# Mutating a minibinder against a Cupin 2 conserved barrel

The target was a Cupin 2 conserved barrel from Hyphomicrobiales.

Target sequence: MTRKILIALTIAAIAGTAFAQQSGIKRTPLQKVEFPEGYVTVSGLAELPSGGSIGRHTHPGIETGYLLEGEAVMSIDGQADKHLKAGDSYSIPAGVVHDAKAHGDKGAKVMAVWVVDKTKPLATPAP

Starting binder sequence: SAEEQAAEFMAQMLLIQLISPEALEDDSEVREKVERELTPAERERFWALFEEHRREYRERQAQ

Here is the predicted structure of the unmutated complex.
Amino acid sequence: MTRKILIALTIAAIAGTAFAQQSGIKRTPLQKVEFPEGYVTVSGLAELPSGGSIGRHTHPGIETGYLLEGEAVMSIDGQADKHLKAGDSYSIPAGVVHDAKAHGDKGAKVMAVWVVDKTKPLATPAP
Amino acid sequence: SAEEQAAEFMAQMLLIQLISPEALEDDSEVREKVERELTPAERERFWALFEEHRREYRERQAQ
């Protein structure tokens, strides 16, 4: 094996690790119920990698959730940050800008439920 | 990139909103909403995720 081949393999391994750490949040759809009138109730799991954040956004309805694993800091405009650990729950008023960031080295796993206006996108990015 | 992360977010959120056994069997309404609400990059990511779920759904139905 020439030194060129060994150097190339080392560079590829480092680059792959960096990109894996930047990999996004995994979301799993759970339930969808058309209730109440004009709304849809949907639920999903979000698995945030360590250091991952959802990004600032809004929903056209309420969100409530439960932290299944890990730790997260939830930022809700107009409120103090919420530091969540496994077993904690939260709620977000309709239309309020919020974000969540995994805290610690294990990331976070959240089950969320939304009750939202069925005529609008579930989420809208915010500044 | 921030653009790629935004596309992933939008695709995943719309997937949660739209997925159902009915949609996995007949995606005509899903296609209309996706075309209306997503950018080309977001649509590409959406369909990759949707097809993954459709494949899993069909495997369960075949058992």

All structures and effects were computed rather than measured, with each effect drawn from a comparison of predicted interfaces.

## Round 1: I16D

Introducing I16D into the binder was predicted to weaken binding greatly. I16, in helix 1, had packed against target R27, P29, V42, W114 and L122, and the variant could not be placed reliably. This largely nonpolar patch probably could not accommodate a charged carboxylate.

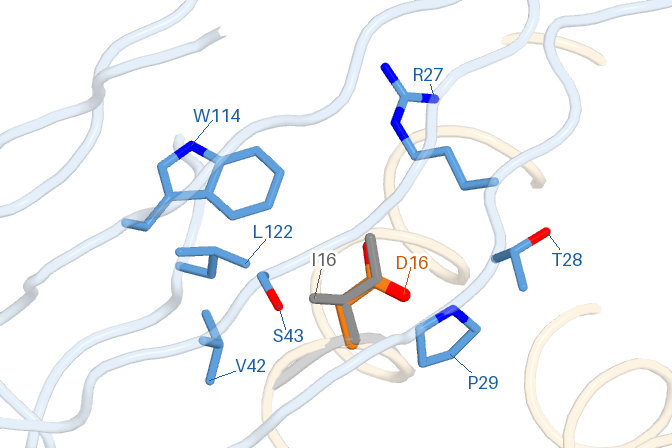
I16D overlaid on the earlier pose near target V42, W114 and L122, with the old side chain gray, the new one orange and target residues blue. Only one of the repeated predictions is pictured each time, with dashes for its possible hydrogen bonds; the text counts only contacts that most of the models share.

## Round 2: F9Y/E37R

As for F9Y/E37R, the binder ended up with weaker predicted binding. F9, in helix 1, had contacted target R27, I54, H57 and A123, while E37, in helix 3, had rested on target P121. The variant's pose was uncertain, and the added hydroxyl and the charge reversal could not be judged separately.

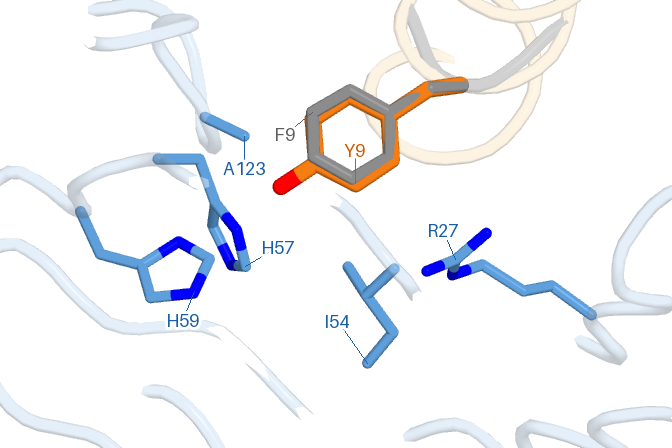
F9Y overlaid on the earlier pose near target R27, I54 and H57.

## Round 3: M13P

With M13P adopted, the modelled binder held the target far more loosely. M13 had lain against target R27, W114, L122 and A123, and no dependable pose remained. Proline likely both sacrificed this packing and disrupted helix 1, since it lacks a backbone NH.

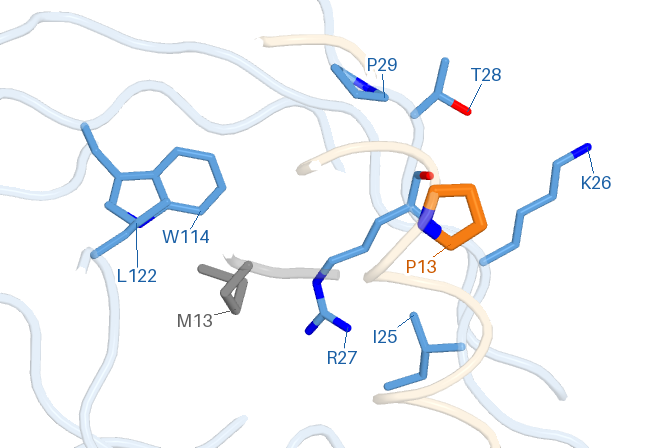
M13P overlaid on the earlier pose near target R27, W114 and L122.

## Round 4: F9Y/Q12M

When the binder underwent F9Y/Q12M, its complex was predicted to form less readily, and its placement became uncertain. Binder Q12 had hydrogen-bonded to target R27 and the backbone of target I25, a role poorly suited to methionine. F9Y again had a companion, so its own effect remained unknown.

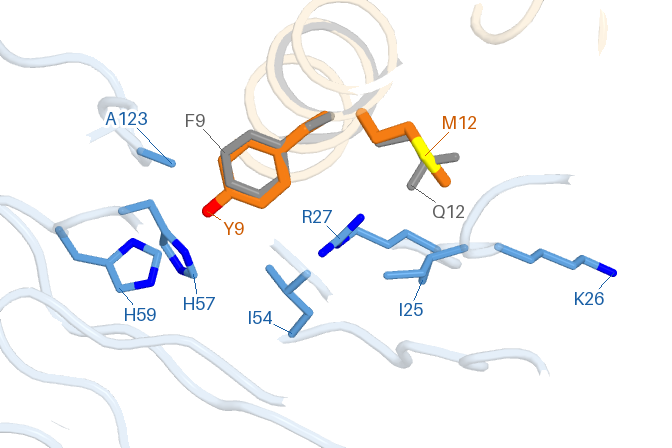
F9Y/Q12M overlaid on the earlier pose near target I25, R27 and H57.

## Round 5: F9N

Introducing F9N alone was predicted to weaken binding, and gave no reliable pose. A small polar amide probably could not replace the phenyl ring's broad contact with target R27, I54, H57 and A123.

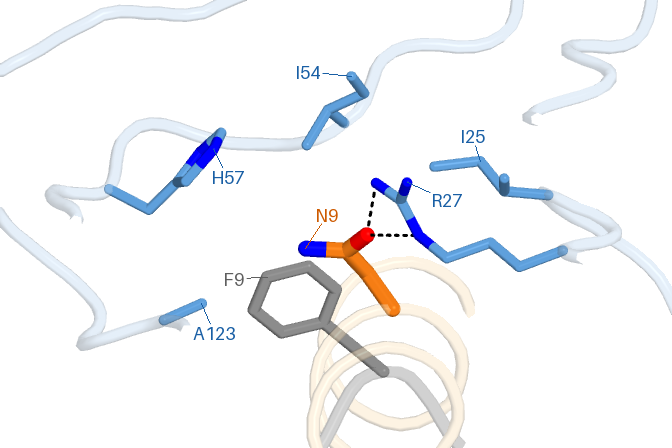
F9N near target R27, I54, H57 and A123.

## Round 6: E37K

As for E37K, the binder was expected to bind worse, with its position unresolved. E37 had contacted target P121, next to K120. Repulsion from that lysine could explain the decline and would also fit the E37R variant of round 2.

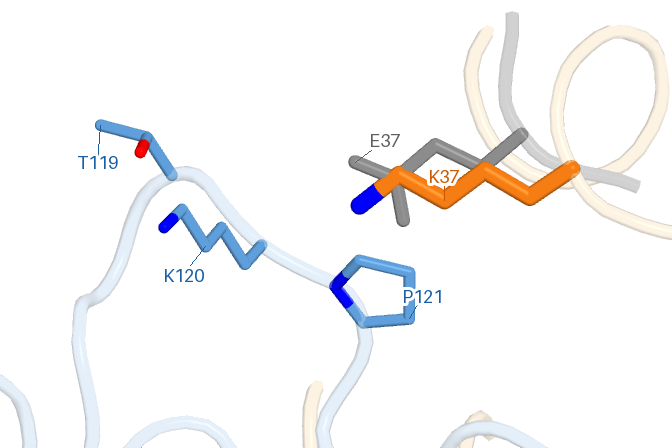
E37K near target T119, K120 and P121.

## Round 7: Q5E

Once Q5E was adopted, the binder was predicted to bind more tightly. Q5, early in helix 1, had made no lasting target contact, and E5 only grazed target S23, too little to explain the gain. This variant became the working design.

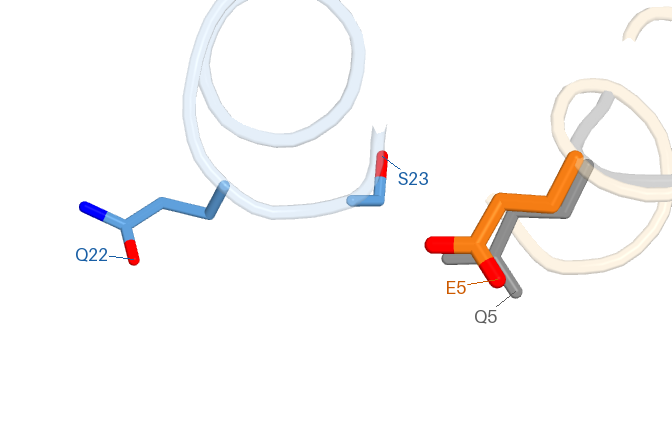
Q5E near target Q22 and S23.

## Round 8: Q12R

When the binder underwent Q12R, its complex was predicted to form far less readily. Q12 had packed on target R27 and hydrogen-bonded to the backbone of target I25 and R27, and the variant had no trustworthy pose. Arginine probably fitted this backbone poorly while bringing a like charge toward R27.

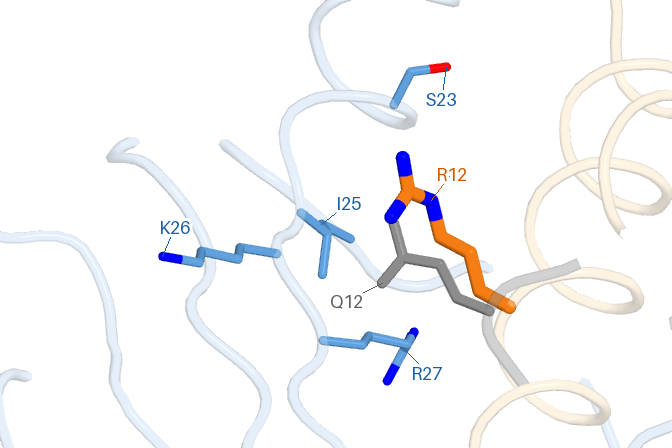
Q12R near target I25, K26 and R27.

## Round 9: Q17G

Introducing Q17G was predicted to weaken binding sharply, and left the pose uncertain. Binder Q17 had contacted target P121 and L122, hydrogen-bonded to the backbone of target K120 and L122, and reached target K32 through its own backbone. Glycine removed the side chain that gripped this loop and may also have loosened helix 1.

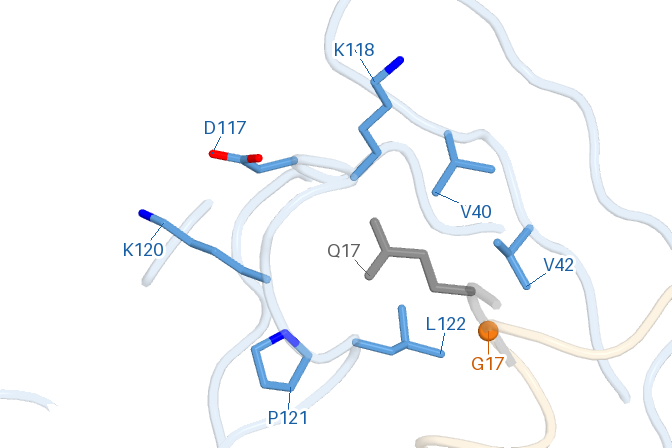
Q17G near target K120, P121 and L122.

## Round 10: E4Y/L15W

As for E4Y/L15W, the binder ended up binding far worse in the prediction. In helix 1, E4 had only brushed target F19, whereas L15 had packed on target P29. Tryptophan may have crowded that strand, but the variant lacked a reliable pose and neither mutation was tested alone.

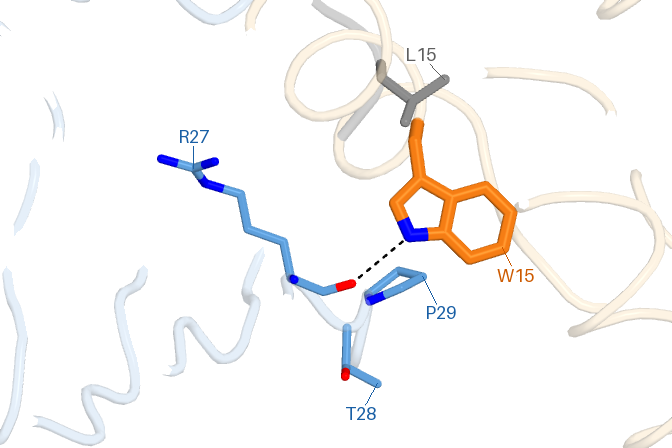
L15W near target R27, T28 and P29.

## Round 11: M13F

With M13F adopted, the modelled binder bound more loosely and shifted position. F13 kept target R27, L122 and A123 but exchanged W114 for I54 and H59. Binder F9 lost target R27, and binder I16 lost target V42 and W114. The rigid ring apparently displaced its neighbors where flexible methionine had fitted among them.

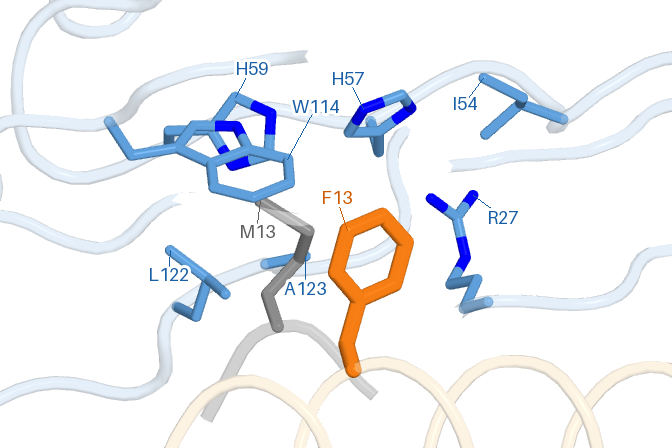
M13F near target R27, I54, H59 and W114.

## Round 12: Q12V/I16F

When the binder underwent Q12V/I16F, its complex was expected to form much less readily, and no clear pose emerged. Valine could not reproduce Q12's side-chain hydrogen bonds, and phenylalanine may have been too bulky for the site by target V42 and W114. Either could have caused the loss.

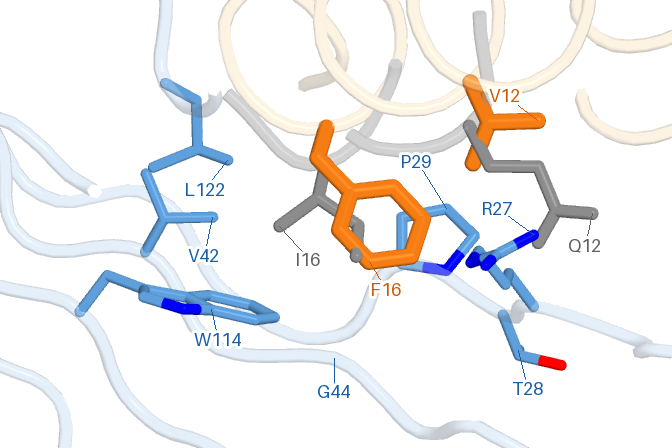
Q12V/I16F near target R27, V42, W114 and L122.

## Round 13: E4S/I19G

Introducing E4S/I19G was predicted to improve binding greatly. S4 gave up E4's faint contact with target F19, and G19 only skimmed target P29, where I19 had packed. The pose shifted, bringing binder I16 onto target T28, binder P21 onto target Q31, and binder E56 into a salt bridge with target K26. Binder I16 left target V42, while binder Q12 and L18 lost hydrogen bonds to the target R27 backbone and K32, respectively.

Smaller side chains may have let helix 1 settle differently, although neither mutation could be credited alone. Both entered the working design.

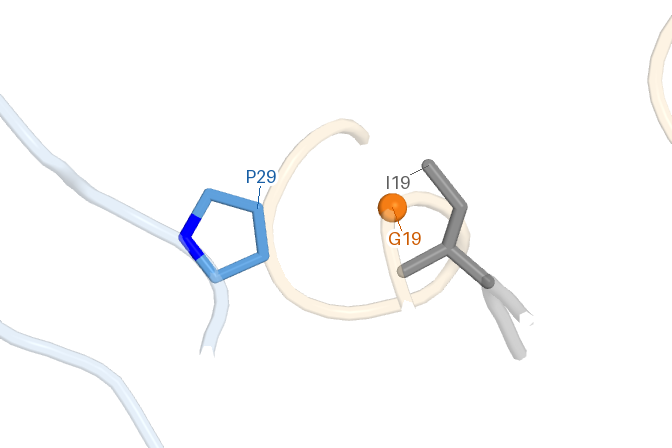
I19G beside target P29.

## Round 14: E3G/E5M

As for E3G/E5M, the binder ended up with far weaker predicted binding. Position 3 had no lasting contact before or after. E5, however, had by now packed on target Q22 and hydrogen-bonded to its backbone, and M5 did neither. Binder E8 and F9 also left Q22, though F9 gained target I54. Losing this anchor was the likelier cause, but glycine may have frayed the helix too.

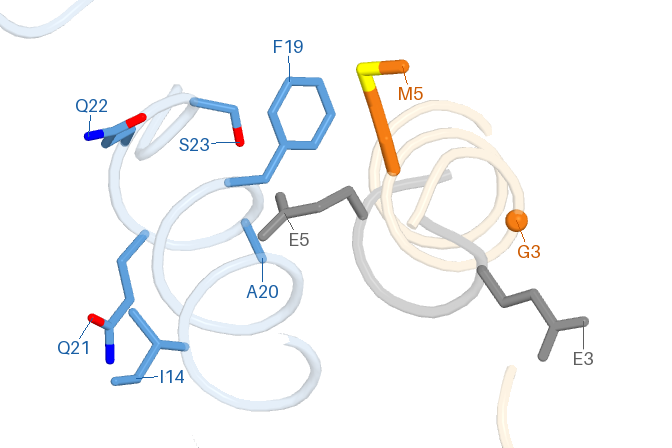
E3G/E5M near target F19, Q21, Q22 and S23.

## Round 15: I16V/Q17H

With I16V/Q17H adopted, the binder was predicted to bind far more loosely, in no well-defined pose. I16 had contacted target R27, T28, P29, W114 and L122, and Q17 had packed on L122 and hydrogen-bonded to its backbone. Valine may have underfilled the site, or histidine may have missed the bond.

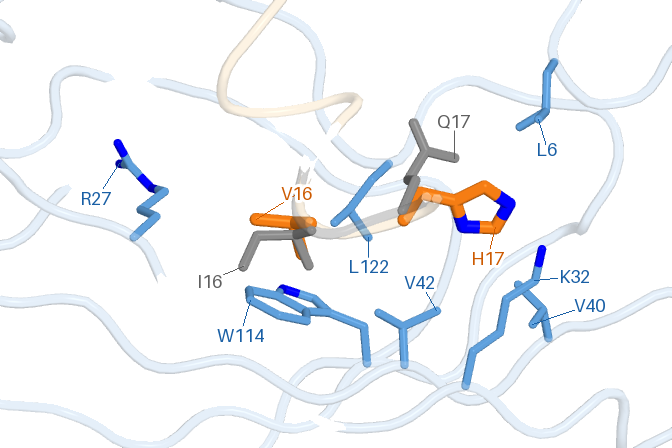
I16V/Q17H overlaid on the earlier pose near target R27, W114 and L122.

## Round 16: H53R

When the binder underwent H53R, its complex was predicted to form about as readily. H53, in helix 4, had touched target P29. R53 added packing on target K26 and T28 and, like binder Q12, gained a hydrogen bond to the target R27 backbone. Its charge lay close to K26, perhaps cancelling these gains, and H53 was retained.

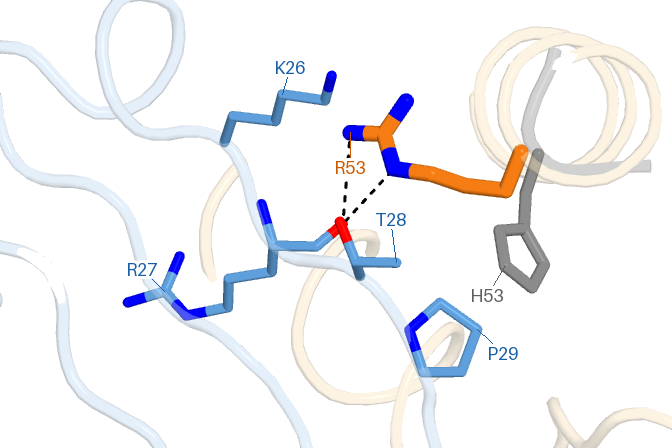
H53R near target K26, R27, T28 and P29.

## Round 17: E37W

Introducing E37W was predicted to improve binding. E37 no longer had a stable contact, whereas W37 packed against target T119, K120 and P121. The large uncharged ring probably covered this loop without the repulsion suspected for lysine and arginine. Binder Q12 regained its bond to the target R27 backbone, although the binder's I16, P21 and E56 lost target P29, Q31 and K26, respectively, and binder K33 approached the like-charged target K32. The mutation joined the working design.

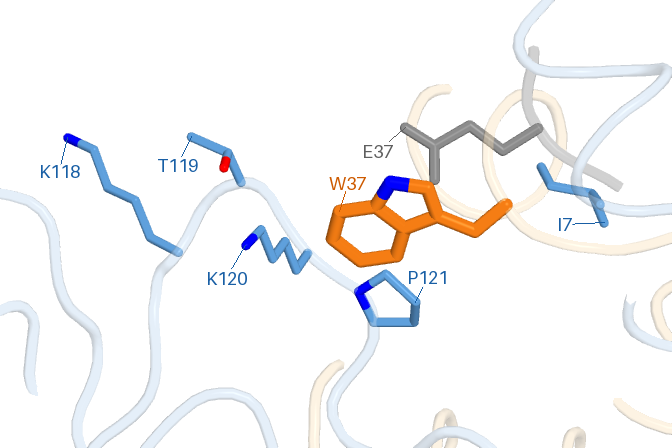
E37W near target T119, K120 and P121, with the old binder overlaid on the new pose.

## Round 18: L14S

As for L14S, the binder was predicted to bind far worse, in a different pose. L14 had only grazed target P121, and S14 made no lasting contact. So small a loss did not explain the result, though leucine may have supported helix 1 within the binder's fold.

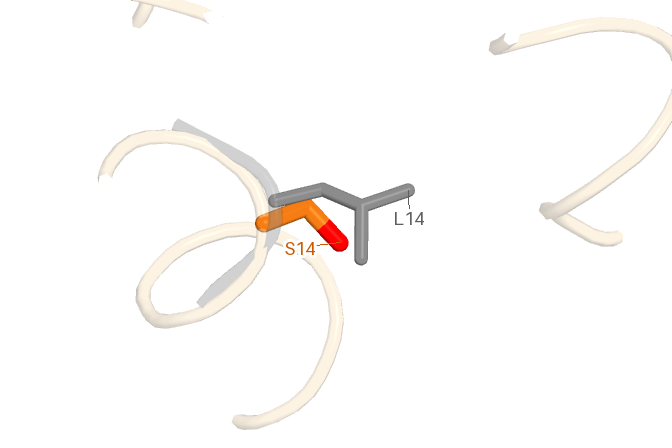
L14S, with the old binder overlaid on the new pose and no target residue close enough to draw.

## The resulting design and the target's preferences

The best design carried E4S/Q5E/I19G/E37W. It had a confidently modelled interface and was predicted to bind far better than the starting binder.

Final binder sequence: SAESEAAEFMAQMLLIQLGSPEALEDDSEVREKVERWLTPAERERFWALFEEHRREYRERQAQ

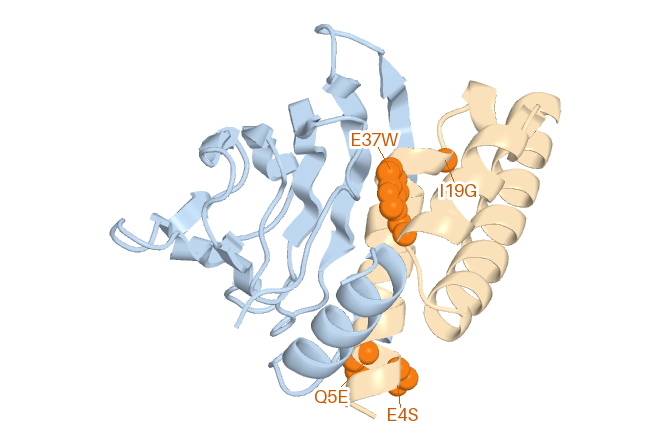
The final complex, with the target pale blue, the binder pale orange and side chains that differ from the start as orange spheres.

The predictions favored an interface carried by helix 1, with a nonpolar center: aromatic F9 against target F19, H57, A123 and P125, flexible M13 against target R27, L122 and A123, and branched I16 against target W114 and L122. Around it, they favored polar side chains that bonded to the target backbone, namely E5 at target Q21 and Q22, Q12 at target Q22, I25 and R27, and Q17 at target K120 and L122. They also favored leucine at binder position 14, a large aromatic at 37, and small residues at 4 and 19, tested only as a pair.

The predictions disfavored charge at binder position 16, positive charge at 12 or 37, proline or a rigid ring at 13, and small replacements such as N9, S14 and G17.